The target is ribosomal protein bS20 from Acidiphilium cryptum, a component of the small subunit of the bacterial ribosome. Its site is a mostly helical surface with an adjoining loop, and the binder is a nanobody.

Target sequence: MANIASAQKRIRQTLVRTARNKARRSRVHSFIRKVEEAIATGNHIEARTAFIAAQPELQRAVTKGVLKANTASRKLSRLSARVKALSASA

Starting nanobody: QVQLQESGGGLVQPGGSLRLSCAASGSLARIGILGWYRQPPGKQREWVATIINNGNTFYADSVKGRFAISRDNAKNTVYLQMNDLKPEDTAVYYCNALWGRGSSWGQGTQVTVSS

Computed backbone of the complex, before any changes:
Amino acid sequence: MANIASAQKRIRQTLVRTARNKARRSRVHSFIRKVEEAIATGNHIEARTAFIAAQPELQRAVTKGVLKANTASRKLSRLSARVKALSASA
Amino acid sequence: QVQLQESGGGLVQPGGSLRLSCAASGSLARIGILGWYRQPPGKQREWVATIINNGNTFYADSVKGRFAISRDNAKNTVYLQMNDLKPEDTAVYYCNALWGRGSSWGQGTQVTVSS
């Protein structure tokens, strides 16, 4: 009886942690997707605004352990280059 | 594991300038994302500026054109040059380094902009 109750508590706690990590990953990916969508519209100001909003979200995701720093750095570098290209094409 | 310590804060009049420094106890050369954040009185910590390993810099709209982030890997130091300071810039300023799946924060340095 005690072993079953302890196992059920551990399972419940694992489900909560898994849901939080999925939500954190989904949140940062949503901000990245907004940058990509803004780039696709060709609007440099909109793309830059979305890119700036993504900065603290990428920092939070790395701090919370759901994204590696090198992955975040690569995404920032690639997105920045695409955003800058919009200003050059204008 | 990198430990960070900020310096260069102080009291300055509106329109003035300060240069914040962030000394790292380890090598910055392999850290891909370095940044500055600030916590105004009674408010949550907010993002100010970021520099990534390719040298690209990014700024919050409230500081764009007035602040400049830079890094000197040989000195293991990150800088924030703050120009045209305003009372709204009053805050404790923190530097931040991201590596692996974690981060390091400094202890903070107080910047007060008051007439």

Residues are numbered sequentially along each chain, without an antibody numbering scheme. The site spans the target's helical stretches R48 to T63 and A69 to S80, with G65, L67 and K68 in the loop between them. All structures and binding outcomes here are computed, not measured. Each design is made from the incumbent, the best design so far.

## Design 1: F58L/R101K

With F58L/R101K, computed binding goes down sharply. In the starting nanobody, F58 of CDR2 rests against target F51, Q55 and S80. R101 of CDR3 hydrogen-bonds to the backbone of target G65 and lies against target K68, despite their shared positive charge. The variant has no reliable pose, so neither mutation can be singled out.

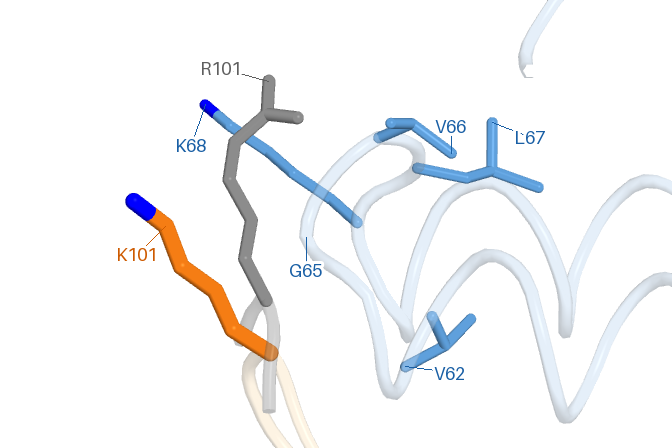
R101K near target G65, L67 and K68, with the old side chain gray, the new one orange and target residues blue. These views use one predicted model apiece and draw its polar contacts as dashes; the text follows the consensus of the predictions, so the two can differ.

## Design 2: I33G/F58L

I33G/F58L also sends computed binding far down. Binder I33, in CDR1, normally sits against target A72 and S73. Glycine removes that side chain while leucine takes away the ring at 58, so two patches of packing may suffer together, though the new complex is too uncertain to show this.

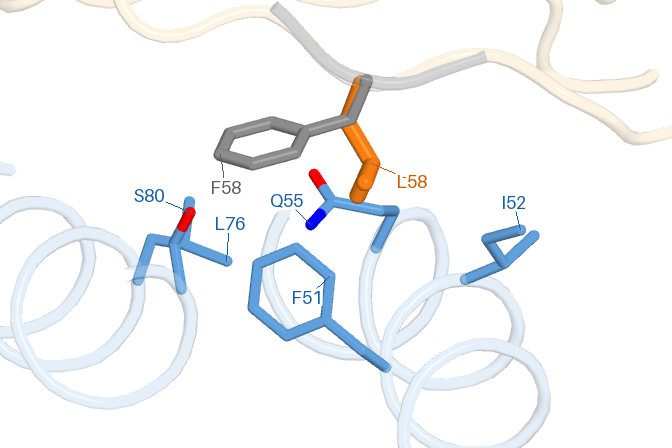
F58L overlaid on the earlier pose, near target F51, Q55, L76 and S80.

## Design 3: S103A

S103A leaves computed binding about level. This CDR3 serine hydrogen-bonds to target T63, which alanine only grazes. Around target Q59, binder T50 gains a hydrogen bond while framework residues Y37 and W105 lose their packing. The changes may offset one another, and the starting nanobody remains the incumbent.

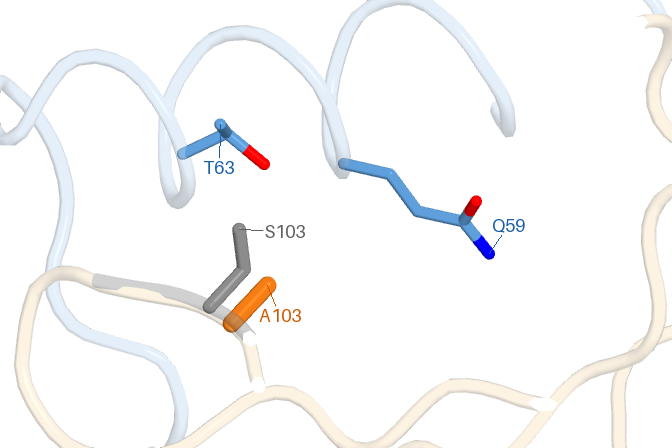
S103A with target Q59 and T63.

## Design 4: G32P

G32P raises computed binding and is carried forward. The CDR1 glycine hardly reaches target S73, whereas proline settles against target A69 and N70. Its ring supplies nonpolar surface where there was no side chain, and also restricts the backbone, which may hold the loop in a suitable shape.

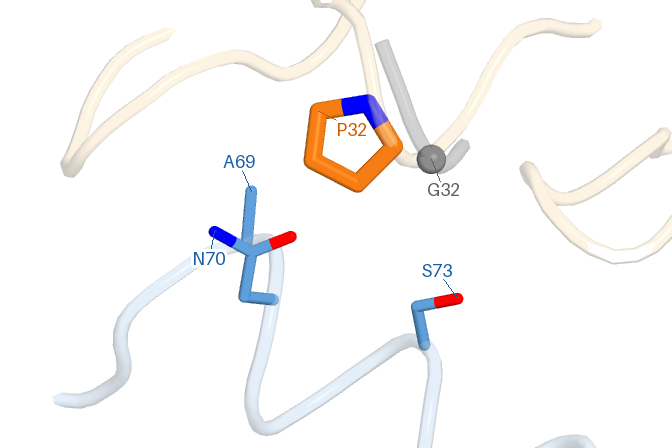
G32P with target A69, N70 and S73.

## Design 5: L98F

Computed binding falls steeply with L98F. In the incumbent, this CDR3 leucine fits against target Q59 and V62, but the variant cannot be placed with confidence. Phenylalanine is also hydrophobic, so its larger, flatter shape is the likelier difficulty.

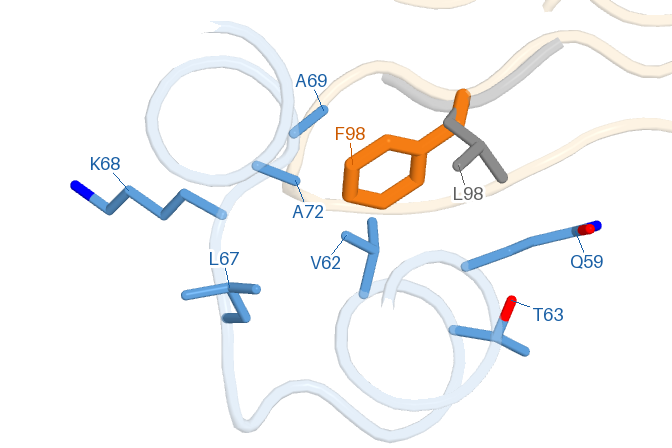
L98F overlaid on the earlier pose, among target Q59, V62, T63 and A69.

## Design 6: F58R

F58R brings a large drop in computed binding. The incumbent's ring lies against target F51, Q55, L76 and S80, and no dependable pose emerges with arginine. A charged group is probably costly to bury beside the target's phenylalanine and leucine.

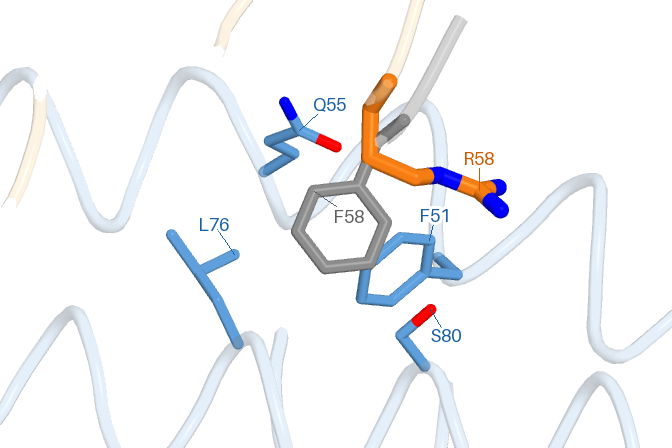
F58R with target F51, Q55, L76 and S80.

## Design 7: S103L

With S103L, computed binding goes down. Leucine touches target T63 but cannot make serine's hydrogen bond to it. Alanine gives up the same bond at no evident cost in design 3, which suggests that the added bulk is at fault.

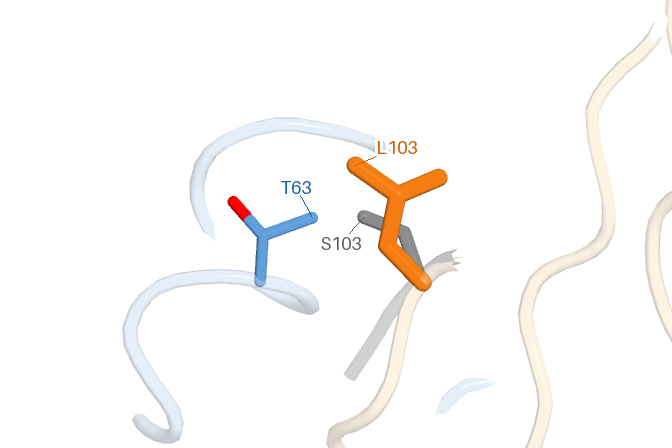
S103L beside target T63.

## Design 8: I33E/R101Q

I33E/R101Q lowers computed binding greatly and leaves no trustworthy pose. Glutamate puts a charge where isoleucine meets target A72 and S73, and glutamine replaces the arginine that reaches the backbone of target G65. Any relief from repulsion by target K68 appears insufficient, although the two mutations cannot be weighed separately.

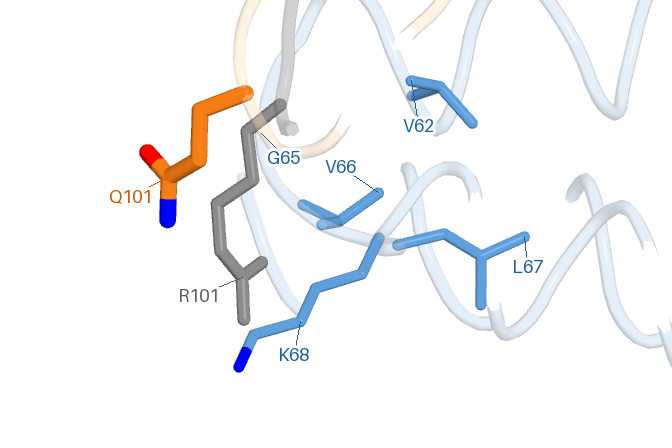
R101Q overlaid on the earlier pose, near target G65, L67 and K68.

## Design 9: F58R/L98G

Under F58R/L98G, computed binding is again far down, and the binder's placement is unresolved. Glycine strips away the side chain that meets target Q59 and V62. Since arginine in place of the ring beside target F51 and L76 is already very damaging alone, this design says little about L98G.

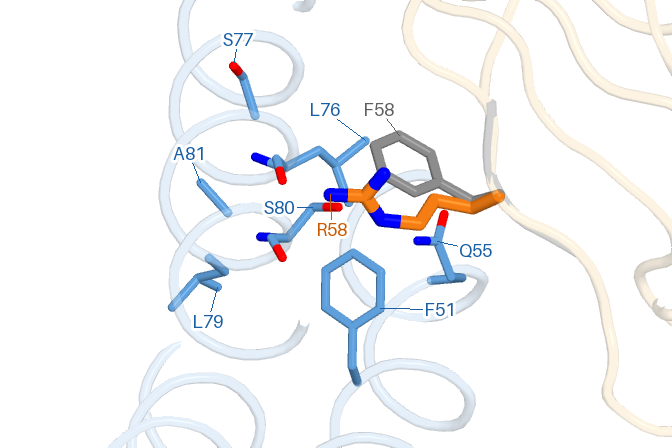
F58R overlaid on the earlier pose, near target F51, Q55, L76 and S80.

## Design 10: I33T

I33T on its own takes computed binding down sharply. Threonine branches like isoleucine, but it is shorter and carries a hydroxyl. With no reliable pose to inspect, the inference is that the surface at target A72 and S73 needs isoleucine's reach, its nonpolar character, or both.

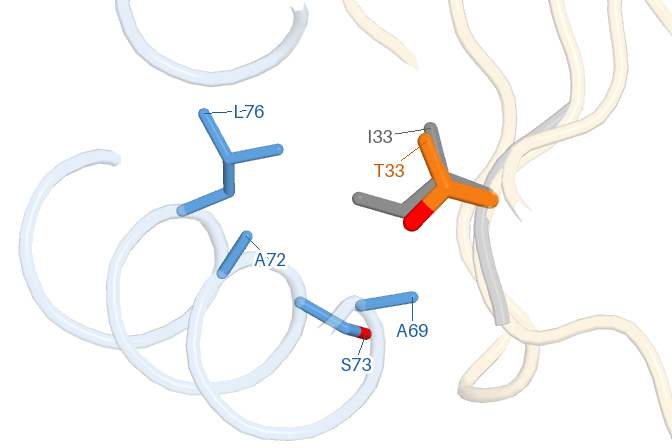
I33T overlaid on the earlier pose, with target A69, A72, S73 and L76.

## Design 11: F58L

Computed binding goes down with F58L alone. Leucine keeps the contacts with target F51, Q55 and L76 but loses S80, and binder Y37 no longer rests on target Q59. The penalty is milder than for arginine, suggesting that hydrophobicity does part of the job and a broad ring does more.

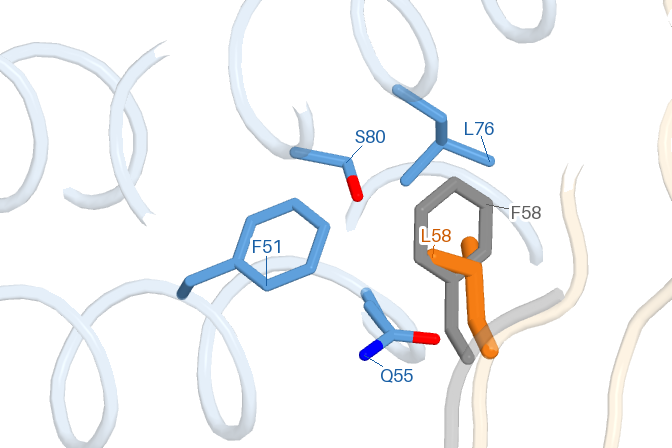
F58L with target F51, Q55, L76 and S80.

## Design 12: S103A

S103A, now in the presence of P32, moves computed binding up and joins the incumbent. Alanine gives up the hydrogen bond to target T63 but this time packs against that residue. At target Q59, binder I33 gains contact as binder Y37 loses it. Only the proline distinguishes this from design 3, so it may seat the binder in a way that suits a methyl group here.

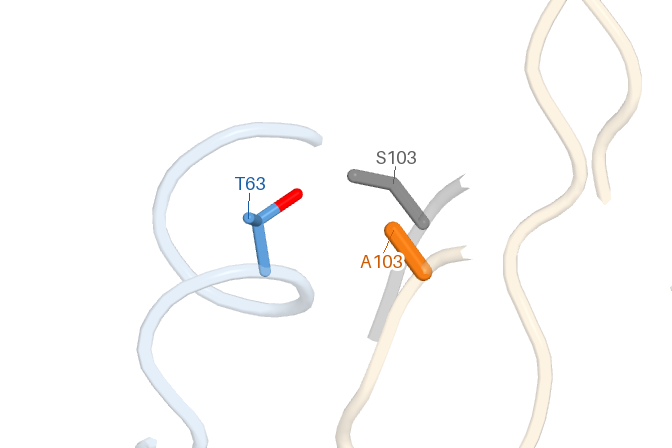
S103A beside target T63.

## Design 13: I52T

I52T reduces computed binding. The CDR2 isoleucine lies against target L76 and S77, while threonine only brushes target S73 and L76. The shorter, more polar side chain seems unable to cover this part of the helix.

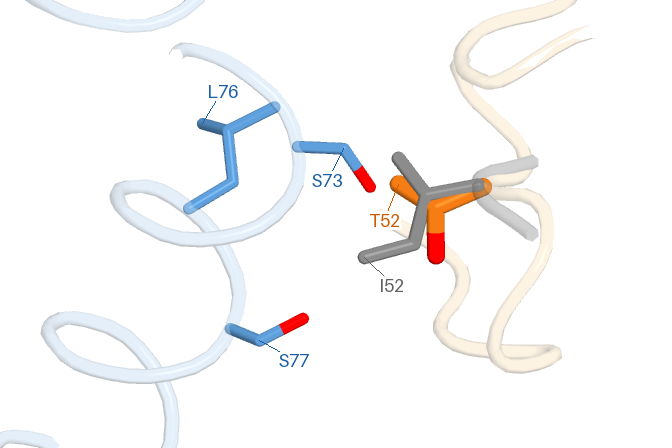
I52T with target S73, L76 and S77.

## Design 14: L98N

With L98N, computed binding goes far down. Asparagine resembles leucine in size and branching, but offers a polar amide where leucine meets target Q59 and V62, and no convincing complex results. Taken with L98F, this suggests that the position depends on both shape and nonpolar character.

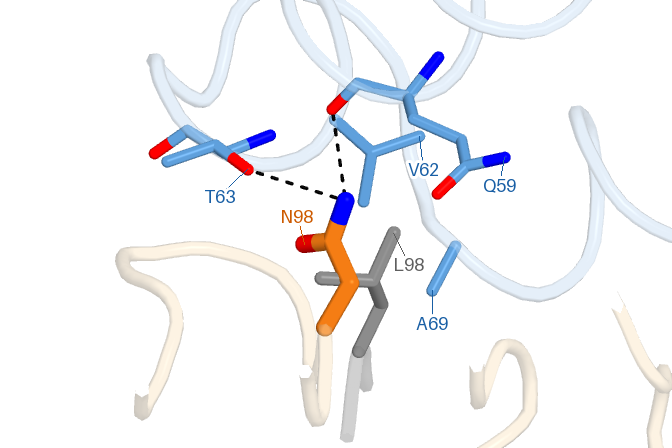
L98N with target Q59, V62, T63 and A69.

## Design 15: T50Y/I52Y

T50Y/I52Y causes a steep fall in computed binding. In the incumbent's CDR2, T50 hydrogen-bonds to target Q59 and I52 covers target L76 and S77. Two large rings could crowd the interface and disrupt that bond, but the variant's pose is too doubtful to confirm this.

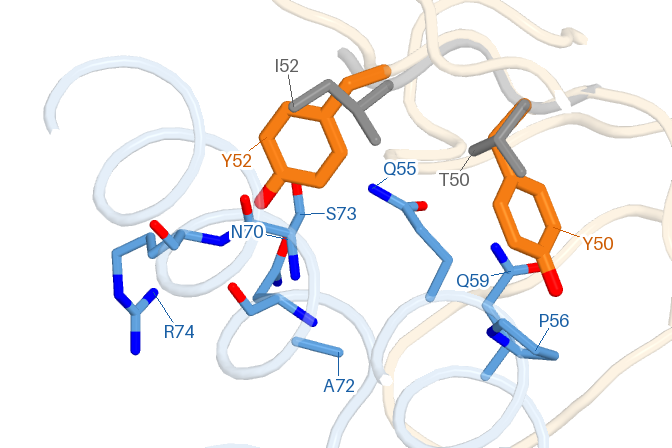
T50Y/I52Y overlaid on the earlier pose, near target Q55, Q59, A72 and S73.

## Design 16: I52Y/R101S

Computed binding declines with I52Y/R101S. Tyrosine keeps contact with target L76 and exchanges S77 for F51 and Q55, while binder I33 loses target A72 and binder F58 loses target L76. Serine only skims target L67, K68 and A69, without arginine's bond to G65. Either disturbance could explain the loss. A pose survives with Y52 here, hinting that T50Y contributes to the collapse in design 15.

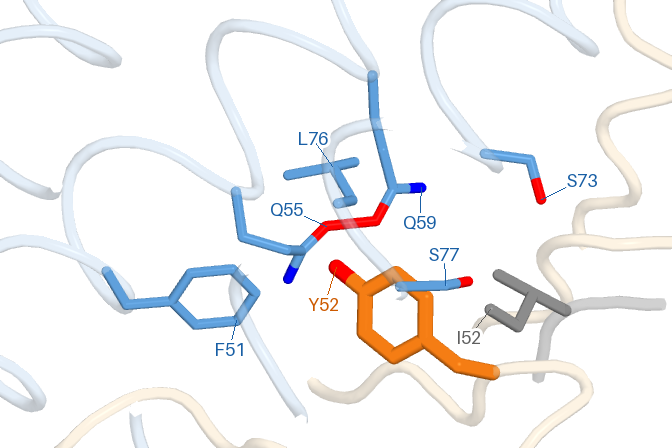
I52Y with target F51, Q55, L76 and S77.

## Design 17: R101S/A103Q

R101S/A103Q drives computed binding down a long way. Serine again forfeits the hydrogen bond to target G65 and the packing along G65 and K68. Glutamine still touches target T63, and binder D61 gains contact with target I52. A looser hold on the loop and extra bulk at binder position 103 may both contribute.

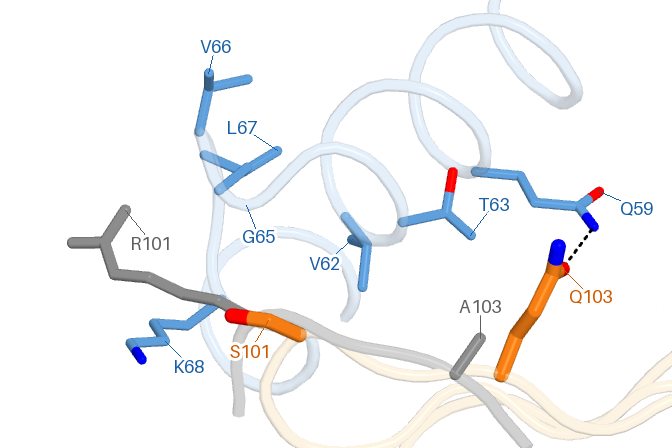
R101S/A103Q with target V62, T63, G65 and K68.

## Design 18: L28I/F58Y

With L28I/F58Y, computed binding goes up, and both mutations are kept. Position 28 in CDR1 has no consistent target contact before or after, and tyrosine meets target F51, Q55, L76 and S80 just as phenylalanine does. The aromatic ring is preserved, but the contacts do not explain the gain, and neither mutation can take the credit alone.

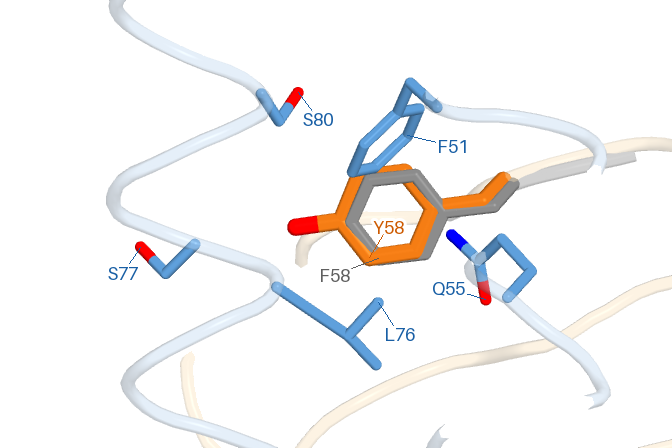
F58Y with target F51, Q55, L76 and S80.

## The resulting interface

The best design overall is design 18, which carries L28I/G32P/F58Y/S103A. Its computed binding is far above that of the start, and its interface is predicted with moderate confidence.

Final nanobody: QVQLQESGGGLVQPGGSLRLSCAASGSIARIPILGWYRQPPGKQREWVATIINNGNTYYADSVKGRFAISRDNAKNTVYLQMNDLKPEDTAVYYCNALWGRGASWGQGTQVTVSS

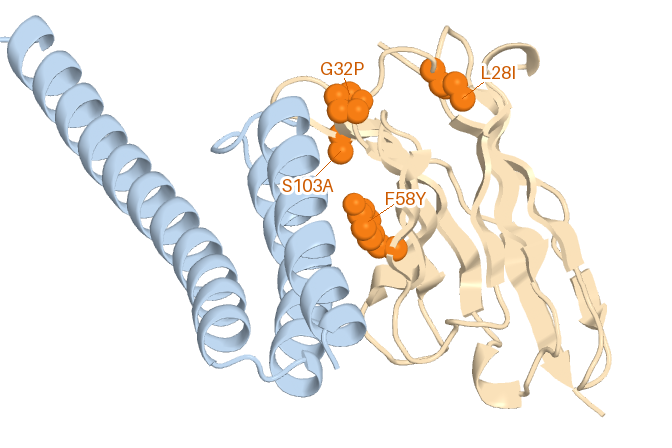
The whole final complex, with the target pale blue, the binder pale orange and side chains that differ from the start as orange spheres.

The predictions favor closely fitted, largely nonpolar side chains along the target's helices. Binder position 58 does best with an aromatic ring over target F51 and L76. Leucine is preferred at 98, against target Q59 and V62, as is isoleucine at 33, against target A72 and S73, and at 52, beside target S77. Proline at 32 adds contact with target A69 and N70, and in its presence a small alanine at 103 suits target T63.

Polar contacts accompany this packing in the final model. Binder Y37 and T50 hydrogen-bond to target Q59, binder N53 and N54 to target S73 and S77 respectively, and the backbone of binder G100 to that of target A69. Binder D61 forms a salt bridge with target R48. None of these is tested in isolation. Arginine at binder position 101 looks worth keeping despite nearby target K68, although it is only ever replaced alongside another mutation and its bond to target G65 is absent from the final model.

The predictions disfavor polar replacements at binder positions 33, 52 and 98, a positive charge or a smaller aliphatic side chain at 58, and bulky substitutions at 98, at 103, or at 50 and 52 together.